# Editing a minibinder against an actinomycete VOC family protein

A single tryptophan marks the binding site on this target, a VOC family protein from Actinomycetes. Beside it, strands present valines, leucines, a histidine and a glutamate, while several aspartates line the surrounding loops. All structures and outcomes described here are model predictions, and none is an experimental measurement.

Target sequence, possibly one domain of the protein: MHEANGAATVWPVLLYRDAAKAIDWLVEAFGLTRNLVVPDDGGRIVHAELGWRGGVITLGGYDEDAAFSNLKPGGGAVYLVAADPDARFARATAAGAEVVRPLKDEDYGSRTFTVRDLEGNSWTFGTYGGAAPPQA

Starting binder, 78 residues: DDDDDDGLYIPEDVSDAEIIARVQRFLAYFDLMATKSSRRKYLKRTILKFLKKLMKRFPDNPDLQRALEEARRYIEAQ

Computed backbone of the complex, before any changes:
């Protein structure tokens, strides 16, 4: 088995108009972990990393003058592998997530839902884990 | 909560290698994000404060201190 942290080689980048509020909401709604939060002097978030099962999602404040200015708030989509999608769905809806696709069993063998966060990014949680190497 | 960080967060029980990796990822962001001189100065100041806080957080770790000092010198030269 690979070591858990630092093994992920693909990290989504999400930009938010209010990244501090978004971090709090994403932790509450989805159970992501705070791995790093770096504010500036005014309390705006210049860089943050939220963890999920060994993966890392990066986020920060939207800046129309930065290299990432093409990443408008609300334009992102992420799929997260979850063992417990029913509990995740209940938690997300209790936090006020907008349901895009309700919790359902898909024909390809995944129990899956999609919601939007406070700024419109799409988050899909599903039991399908992709083609992973067998363990042991 | 009652710590003297003003919203800076990093877990206390991560390895040195993980701390260094997180620092290196943030430094890579600086190179991508700092396209205008006023933005560059702003980000530079924020990163230097972050590195100083990390050095204070882990004072009895000479390998980590050396890596953080190297990162600080790199940023100061930018």
């Amino acid at each position: 088995m690979h070591e858990a942290n630092g093994a992920a080689t693909v990290w989504p980048v999400l930009l938010y108009r209010d990244a501090a509020k978004a971090i709090d909401w994403l932790v509450e709604a989805f159970g992501l972990t705070r791995n790093l939060v770096v504010p500036d002097d005014g309390g705006r978030i210049v860089h943050a990393e939220l963890g999920w099962r060994g993966g890392v999602i990066t986020l920060g404040g939207y800046d129309e003058d930065a290299a990432f200015s093409n990443l408008k708030p609300g334009g992102g989509a992420v799929y997260l592998v979850a063992a417990d999608p029913d509990a995740r769905f209940a938690r997300a809806t209790a936090a006020g997530a907008e349901v895009v696709r309700p919790l359902k069993d898909e024909d390809y063998g995944s129990r899956t839902f999609t919601v939007r966060d406070l700024e419109g990014n799409s988050w899909t949680f599903g039991t399908y884990g992709g083609a992973a190497p067998p363990q042991a | 909560d009652d710590d003297d960080d003003d919203g800076l967060y990093i877990p206390e029980d991560v390895s040195d290698a993980e701390i260094i990796a997180r620092v290196q990822r943030f430094l890579a962001y600086f190179d991508l994000m700092a396209t205008k001189s006023s933005r560059r100065k702003y980000l530079k100041r924020t990163i230097l404060k972050f590195l100083k806080k990390l050095m204070k957080r882990f004072p009895d770790n000479p390998d980590l201190q050396r890596a953080l000092e190297e990162a600080r010198r790199y940023i100061e030269a930018q």

The binder meets the target through an N-terminal loop and two helices. Each variant is made from the best design so far, called the incumbent, and ranked against it. Edited positions always belong to the binder, and target residues are marked as such.

## Arg25 to Trp

Arg25, in the first helix, lies against target Trp11 and forms a salt bridge with target Glu49. The variant ranks lower than the starting design, and the model cannot place it with confidence. Tryptophan is bulkier and uncharged, so it may fit poorly while leaving the glutamate without its partner.

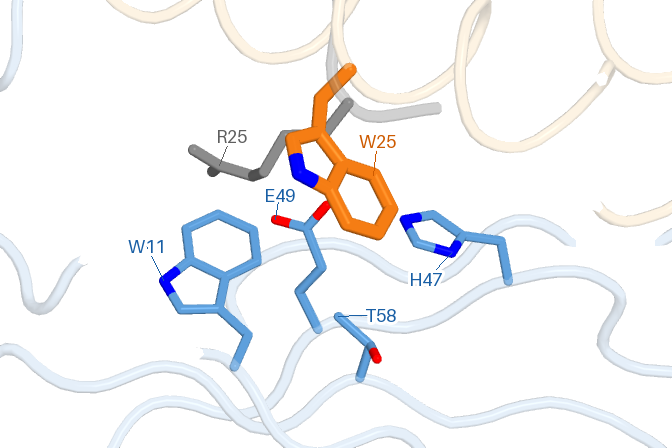
Arg25 to Trp near target Trp11, His47 and Glu49, with the old side chain gray, the new one orange and target residues blue. Only one of the repeated predictions is pictured each time, with dashes for its possible hydrogen bonds; the description keeps to bonds found in a majority of the models.

## Leu8 to Ile

Leu8, in the N-terminal loop, rests on target Val38 and Pro39. With isoleucine the design ranks higher and becomes the incumbent. Ile8 retains only the Val38 contact, while Arg25 gains packing against target Glu49 and Val56. A β-branched residue may suit the extended backbone beside the target's strand, though the contacts give no clear explanation.

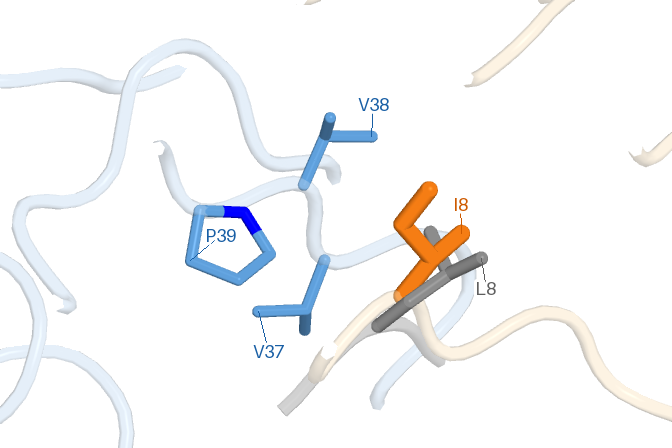
Leu8 to Ile beside target Val37, Val38 and Pro39.

## Tyr29 to Pro and Lys36 to Ile

Tyr29, in the first helix, contacts target Val46 and His47 and hydrogen-bonds to the Val46 backbone. Lys36, between the helices, grazes target Asp65. This pair ranks far lower, and no reliable pose emerges. Proline removes the aromatic ring and probably distorts the helix, but its effect cannot be separated from that of Ile36.

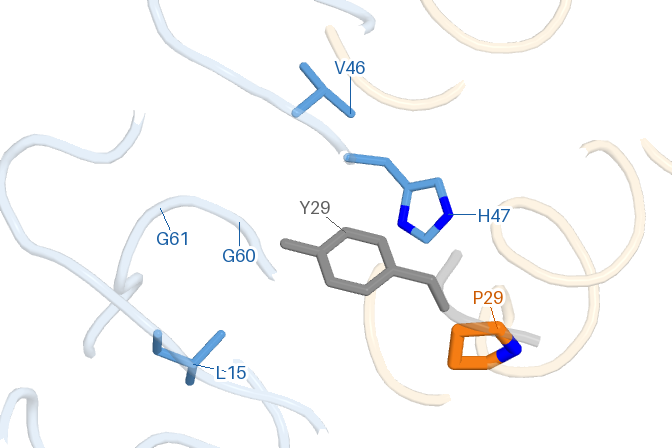
Tyr29 to Pro near target Leu15, Val46 and His47, with the variant laid onto the earlier pose.

## Arg22 to Lys and Phe26 to Lys

Arg22, also in the first helix, touches target Asn35 and hydrogen-bonds to its backbone. One turn along, Phe26 covers target Val38, Val46 and His47. The double lysine variant ranks far lower, and its placement is uncertain. Burying a charge against the valines is a plausible cost, and Lys22 may also miss the hydrogen bond.

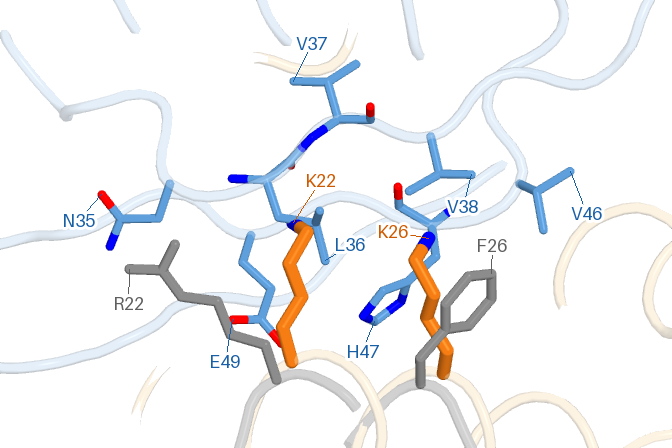
Arg22 to Lys and Phe26 to Lys, laid onto the earlier pose, near target Asn35, Val38, Val46 and His47.

## Asp6 to Glu, Ile10 to Val and Tyr29 to Lys

Loop residues Asp6 and Ile10 only brush target Pro39 and Leu36, respectively, whereas Tyr29 sits against target Val46 and His47. Together the edits rank far lower, with no dependable pose. The two loop edits are conservative, which makes loss of the ring at 29 the likeliest cause, though it is not isolated.

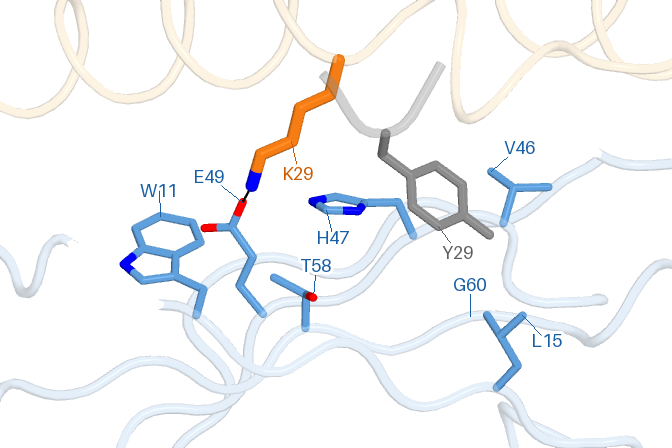
Tyr29 to Lys near target Leu15, Val46 and His47.

## Tyr9 to Ile

Tyr9 lies across target Arg34 and Val37, and its backbone hydrogen-bonds to that of Val37. The edit ranks lower. Ile9 preserves all these contacts, but Ile8 leaves target Val38 and Arg25 leaves target Val56. The cost may come from a small change in how this particular design sits.

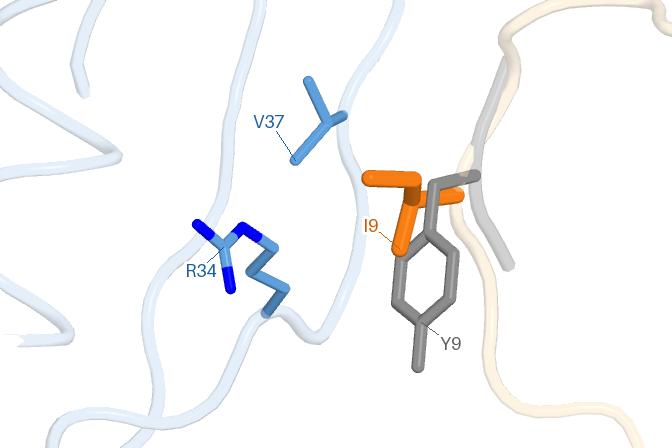
Tyr9 to Ile beside target Arg34 and Val37.

## Arg25 to Lys, Phe26 to Gln and Tyr29 to Phe

Arg25 contacts target Trp11, Glu49 and Val56, while Phe26 and Tyr29 share target Val46 and His47. Changing all three gives a design that ranks far lower and cannot be confidently positioned. A polar glutamine on the valines or a shorter basic side chain could be responsible; the result says little about Phe29 itself.

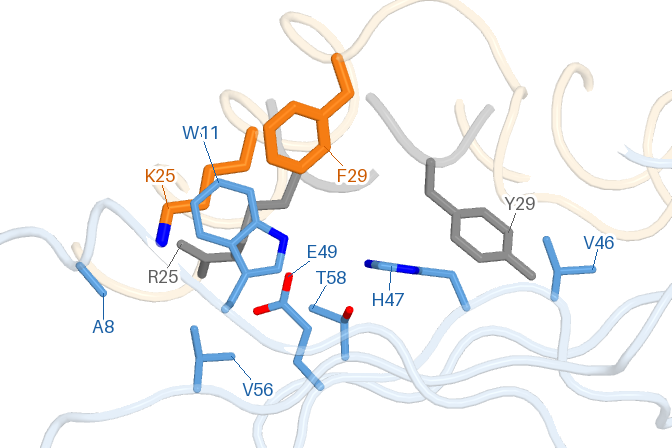
Arg25 to Lys and Tyr29 to Phe, laid onto the earlier pose, near target Trp11, Val46, His47 and Glu49.

## Ser37 to Pro

Ser37, at the start of the second helix, hydrogen-bonds to target Asp63. The proline variant ranks lower. Pro37 has no lasting target contact and Ile8 loses target Val38, although Lys36 gains a salt bridge to target Asp65. Losing the serine's hydrogen bond may matter in this incumbent.

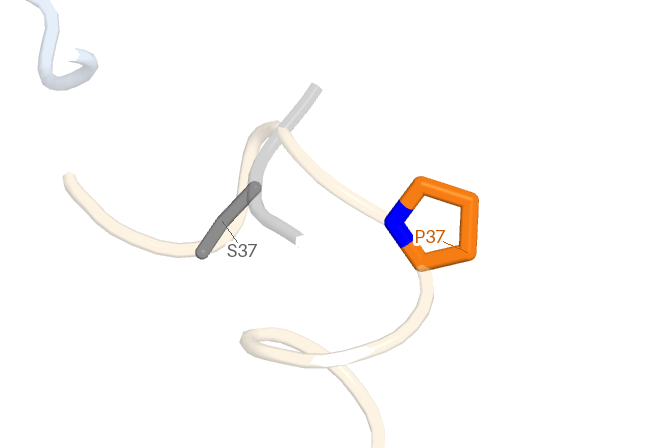
Ser37 to Pro, with the old binder laid onto the new pose and no target residue close enough to draw.

## Asp6 to Asn and Phe26 to Trp

Asp6 skims target Pro39, and Phe26 sits among target Val38, Val46 and His47. The variant ranks far lower. Its pose shifts: Trp26 contacts target Leu36 instead, Asn6 makes no stable contact, and Tyr9 loses its backbone bond to target Val37. The indole may be too large for the space that phenylalanine fills, although Asn6 could contribute.

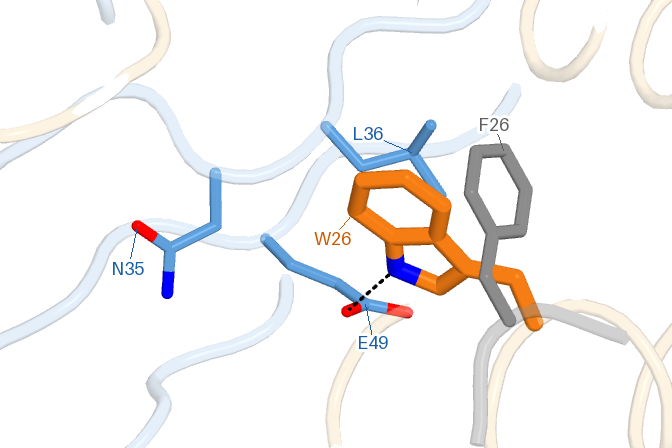
Phe26 to Trp near target Asn35, Leu36 and Glu49, with the old binder laid onto the new pose.

## Phe26 to Thr, Thr35 to Gly and Lys36 to Arg

Phe26 spans target Val38, Val46 and His47, while Thr35 and Lys36 lightly touch the region around target Asp65. This combination ranks lower. Thr26 reaches only His47, and neither Gly35 nor Arg36 holds a target contact. Lost packing on the valines is a likely cost, possibly compounded by a more flexible connecting loop.

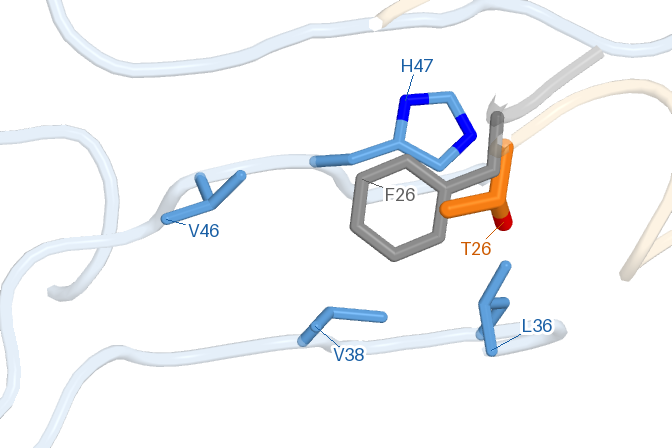
Phe26 to Thr near target Leu36, Val38, Val46 and His47.

## Asp6 to Gly and Leu32 to Met

Asp6 has only its faint contact with target Pro39, and Leu32, late in the first helix, leans on target Phe68. Despite the modest chemistry, the variant ranks far lower and lacks a trustworthy pose. Both replacements add flexibility, but the contacts do not explain so large a drop.

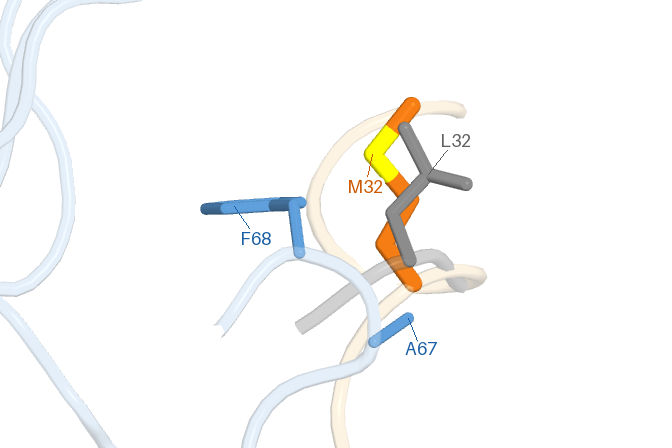
Leu32 to Met beside target Ala67 and Phe68.

## Asp6 to Lys

This edit reverses the charge of Asp6, at the fringe of the interface near target Pro39. The design ranks lower. Lys6 finds no regular partner, and Ile8 loses target Val38. The loop may be subtly displaced, but the reason is unclear.

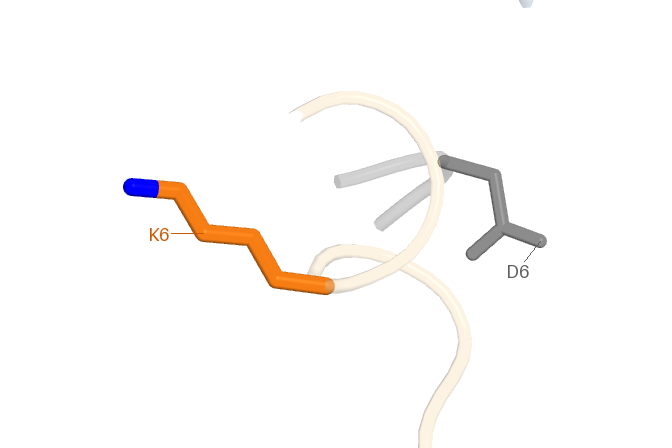
Asp6 to Lys, with the old binder laid onto the new pose and no target residue within drawing range.

## Arg22 to His and Tyr29 to Phe

Arg22 hydrogen-bonds to the backbone of target Asn35, and Tyr29 to that of target Val46 while also contacting His47. The variant ranks far higher, and both edits are carried forward.

His22 keeps the Asn35 bond, adds one to target Glu49 and packs against target Leu36. Phe29 gives up Val46, retains His47 and reaches target Val13, Leu15 and Gly60. The compact imidazole appears able to link two polar partners, while removing the hydroxyl may let the ring at 29 settle onto a more hydrophobic patch. How the gain divides between the edits is unknown.

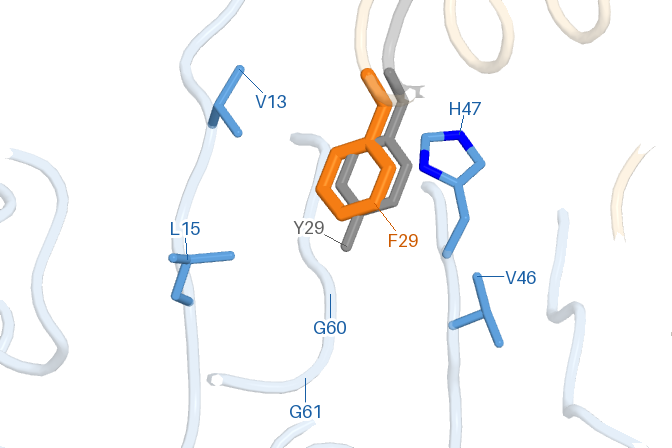
Tyr29 to Phe among target Val13, Leu15, His47 and Gly60.

## His22 to Ile

His22 links target Asn35 and Glu49 by hydrogen bonds and touches target Leu36. With this single edit, the design ranks far lower. Ile22 makes only glancing contact with Leu36 and Glu49, and both Phe29 and Leu32 lose target Val13. Since isoleucine's side chain cannot hydrogen-bond, the result suggests that these polar links help seat the whole helix.

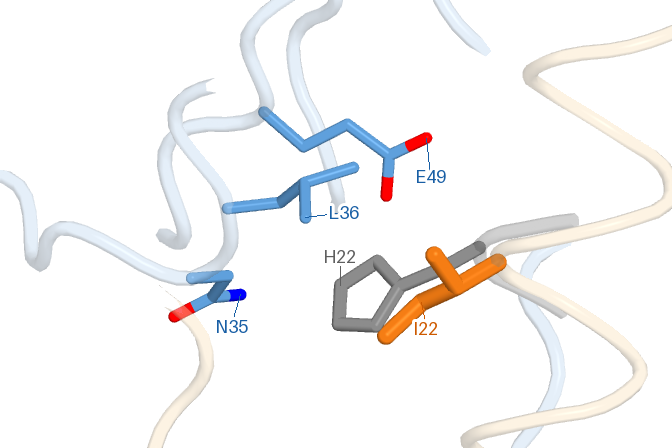
His22 to Ile near target Asn35, Leu36 and Glu49.

## Glu18 to Asp

Glu18, early in the first helix, just reaches target Asn5. The variant ranks about level with the incumbent, which is retained. Asp18 keeps the charge and has no persistent target contact, consistent with a peripheral position.

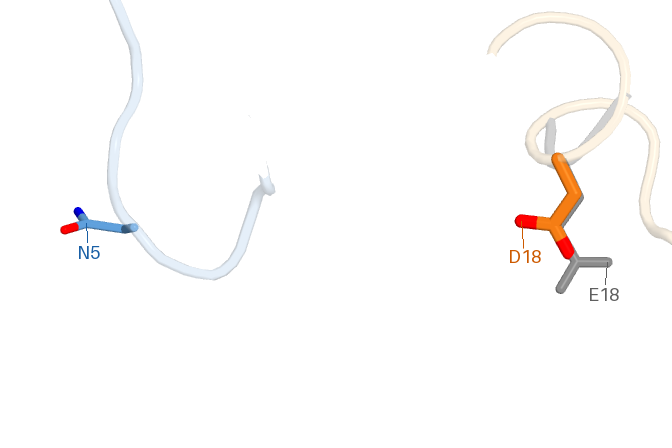
Glu18 to Asp near target Asn5.

## Tyr9 to Ile, Met33 to Thr and Ser37 to Pro

Tyr9 contacts target Arg34 and Val37, Met33 in the first helix rests on target Leu15, and Ser37 now has no consistent target partner. The three edits together rank higher and pass into the incumbent.

Ile9 keeps its packing and backbone bond with Val37 but loses Arg34. Thr33 only brushes Leu15 and its neighbors, and Pro37 has no stable contact. Elsewhere, Ile10 packs against target Leu36, Lys36 touches target Asp65, and Ser38 hydrogen-bonds to that aspartate.

Ile9 and Pro37 each ranked lower alone in an earlier incumbent, so either their context has changed or Thr33 outweighs them. Proline often suits the start of a helix, and here it displaces no hydrogen bond to the target. No single edit can be credited.

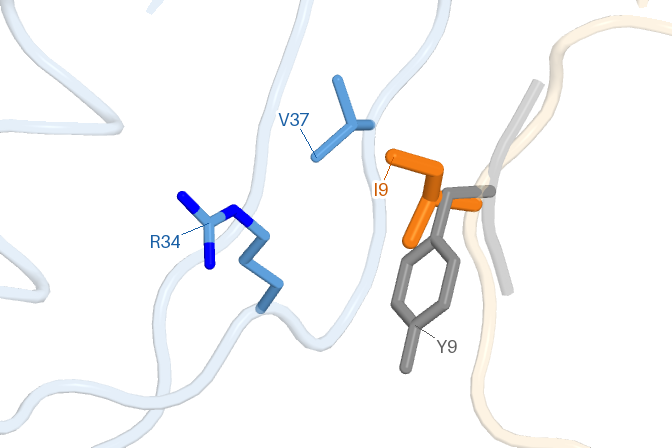
Tyr9 to Ile beside target Arg34 and Val37.

## Leu43 to Val

Leu43, in the second helix, is in marginal contact with target Val46. Valine here ranks lower. Although Val43 packs against Val46, Arg39 loses packing with target Asp65 and Ala66, and Lys49 with target Asp41. Valine is smaller and less suited to helices, so it may unsettle these neighbors.

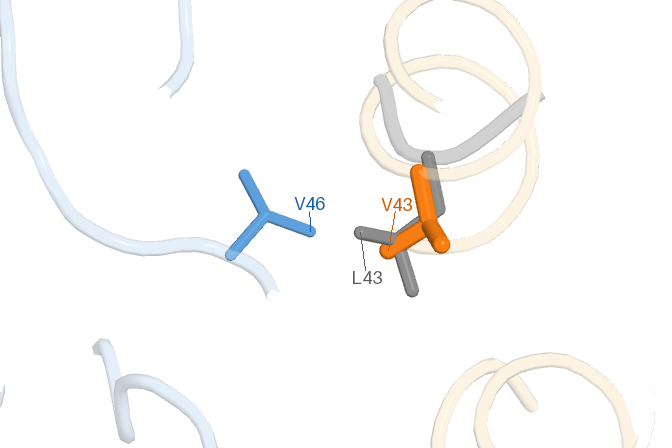
Leu43 to Val beside target Val46.

## Ala21 to Asp, Gln24 to Asn and Leu27 to Ile

None of these first-helix residues regularly touches the target. The ranking is essentially unchanged, and the incumbent stays. The replacements are equally free of target contacts, which probably explains why they are tolerated.

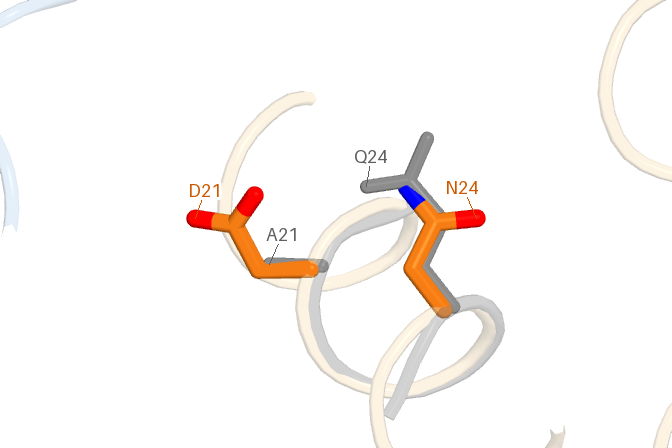
Ala21 to Asp and Gln24 to Asn, with no target residue near enough to draw.

## Ile9 to Ala, Arg25 to Lys and Phe50 to Tyr

Ile9 pairs with target Val37, and Arg25 forms its salt bridge with target Glu49. Phe50, in the second helix, covers target Leu36 and Val38. The variant ranks far lower. Ala9 loses the backbone bond and nearly all contact with Val37, Lys25 keeps its packing but not the salt bridge, and Tyr50 retains both partners. The two lost polar interactions are plausible causes, though a cost from the added hydroxyl cannot be excluded.

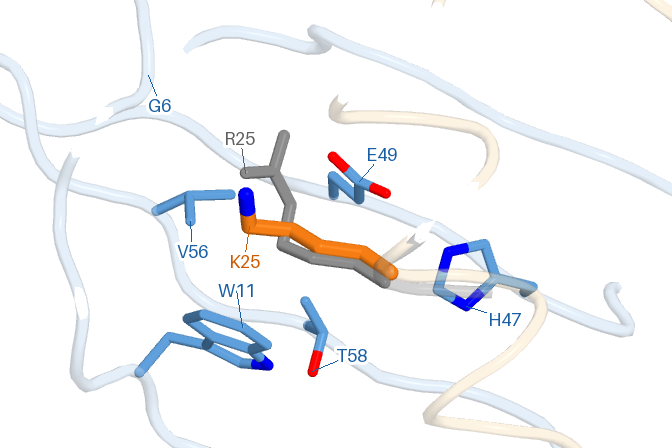
Arg25 to Lys near target Trp11, Glu49 and Val56.

## The final design and what the target favors

The best design carries Leu8 to Ile, Tyr9 to Ile, Arg22 to His, Tyr29 to Phe, Met33 to Thr and Ser37 to Pro. It ranks far higher than the start, and its interface is predicted with confidence.

Final sequence: DDDDDDGIIIPEDVSDAEIIAHVQRFLAFFDLTATKPSRRKYLKRTILKFLKKLMKRFPDNPDLQRALEEARRYIEAQ

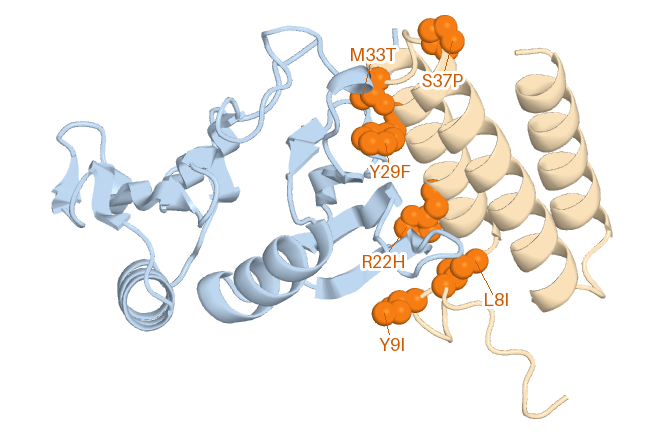
The final complex, with the target pale blue, the binder pale orange and side chains that differ from the start as orange spheres.

The predictions favor a first helix that combines polar anchors with aromatic packing. Histidine at 22 links target Asn35 and Glu49, while arginine at 25 pairs with Glu49 and lies against target Trp11. Phenylalanine at 26 covers target Val38, Val46 and His47, and another at 29 reaches target Val13 and Leu15.

Around this center, the favored design has a sizable side chain at 9 and a backbone bond from there to target Val37, with Phe50 over target Leu36 and Val38. Ser38, Arg39, Tyr42 and Lys49 meet the acidic rim at target Asp65, Asp63, Asp40 and Asp41, respectively, although none of these five second-helix residues is edited alone.

The predictions disfavor isoleucine at 22, tryptophan at 25, valine at 43 and lysine at 6. Every variant that replaces Phe26 or removes the ring at 29 also ranks lower, though always with accompanying edits. Positions 18, 21, 24 and 27 tolerate the substitutions tried, and edits at 9 and 37 are best judged in the context of the whole design.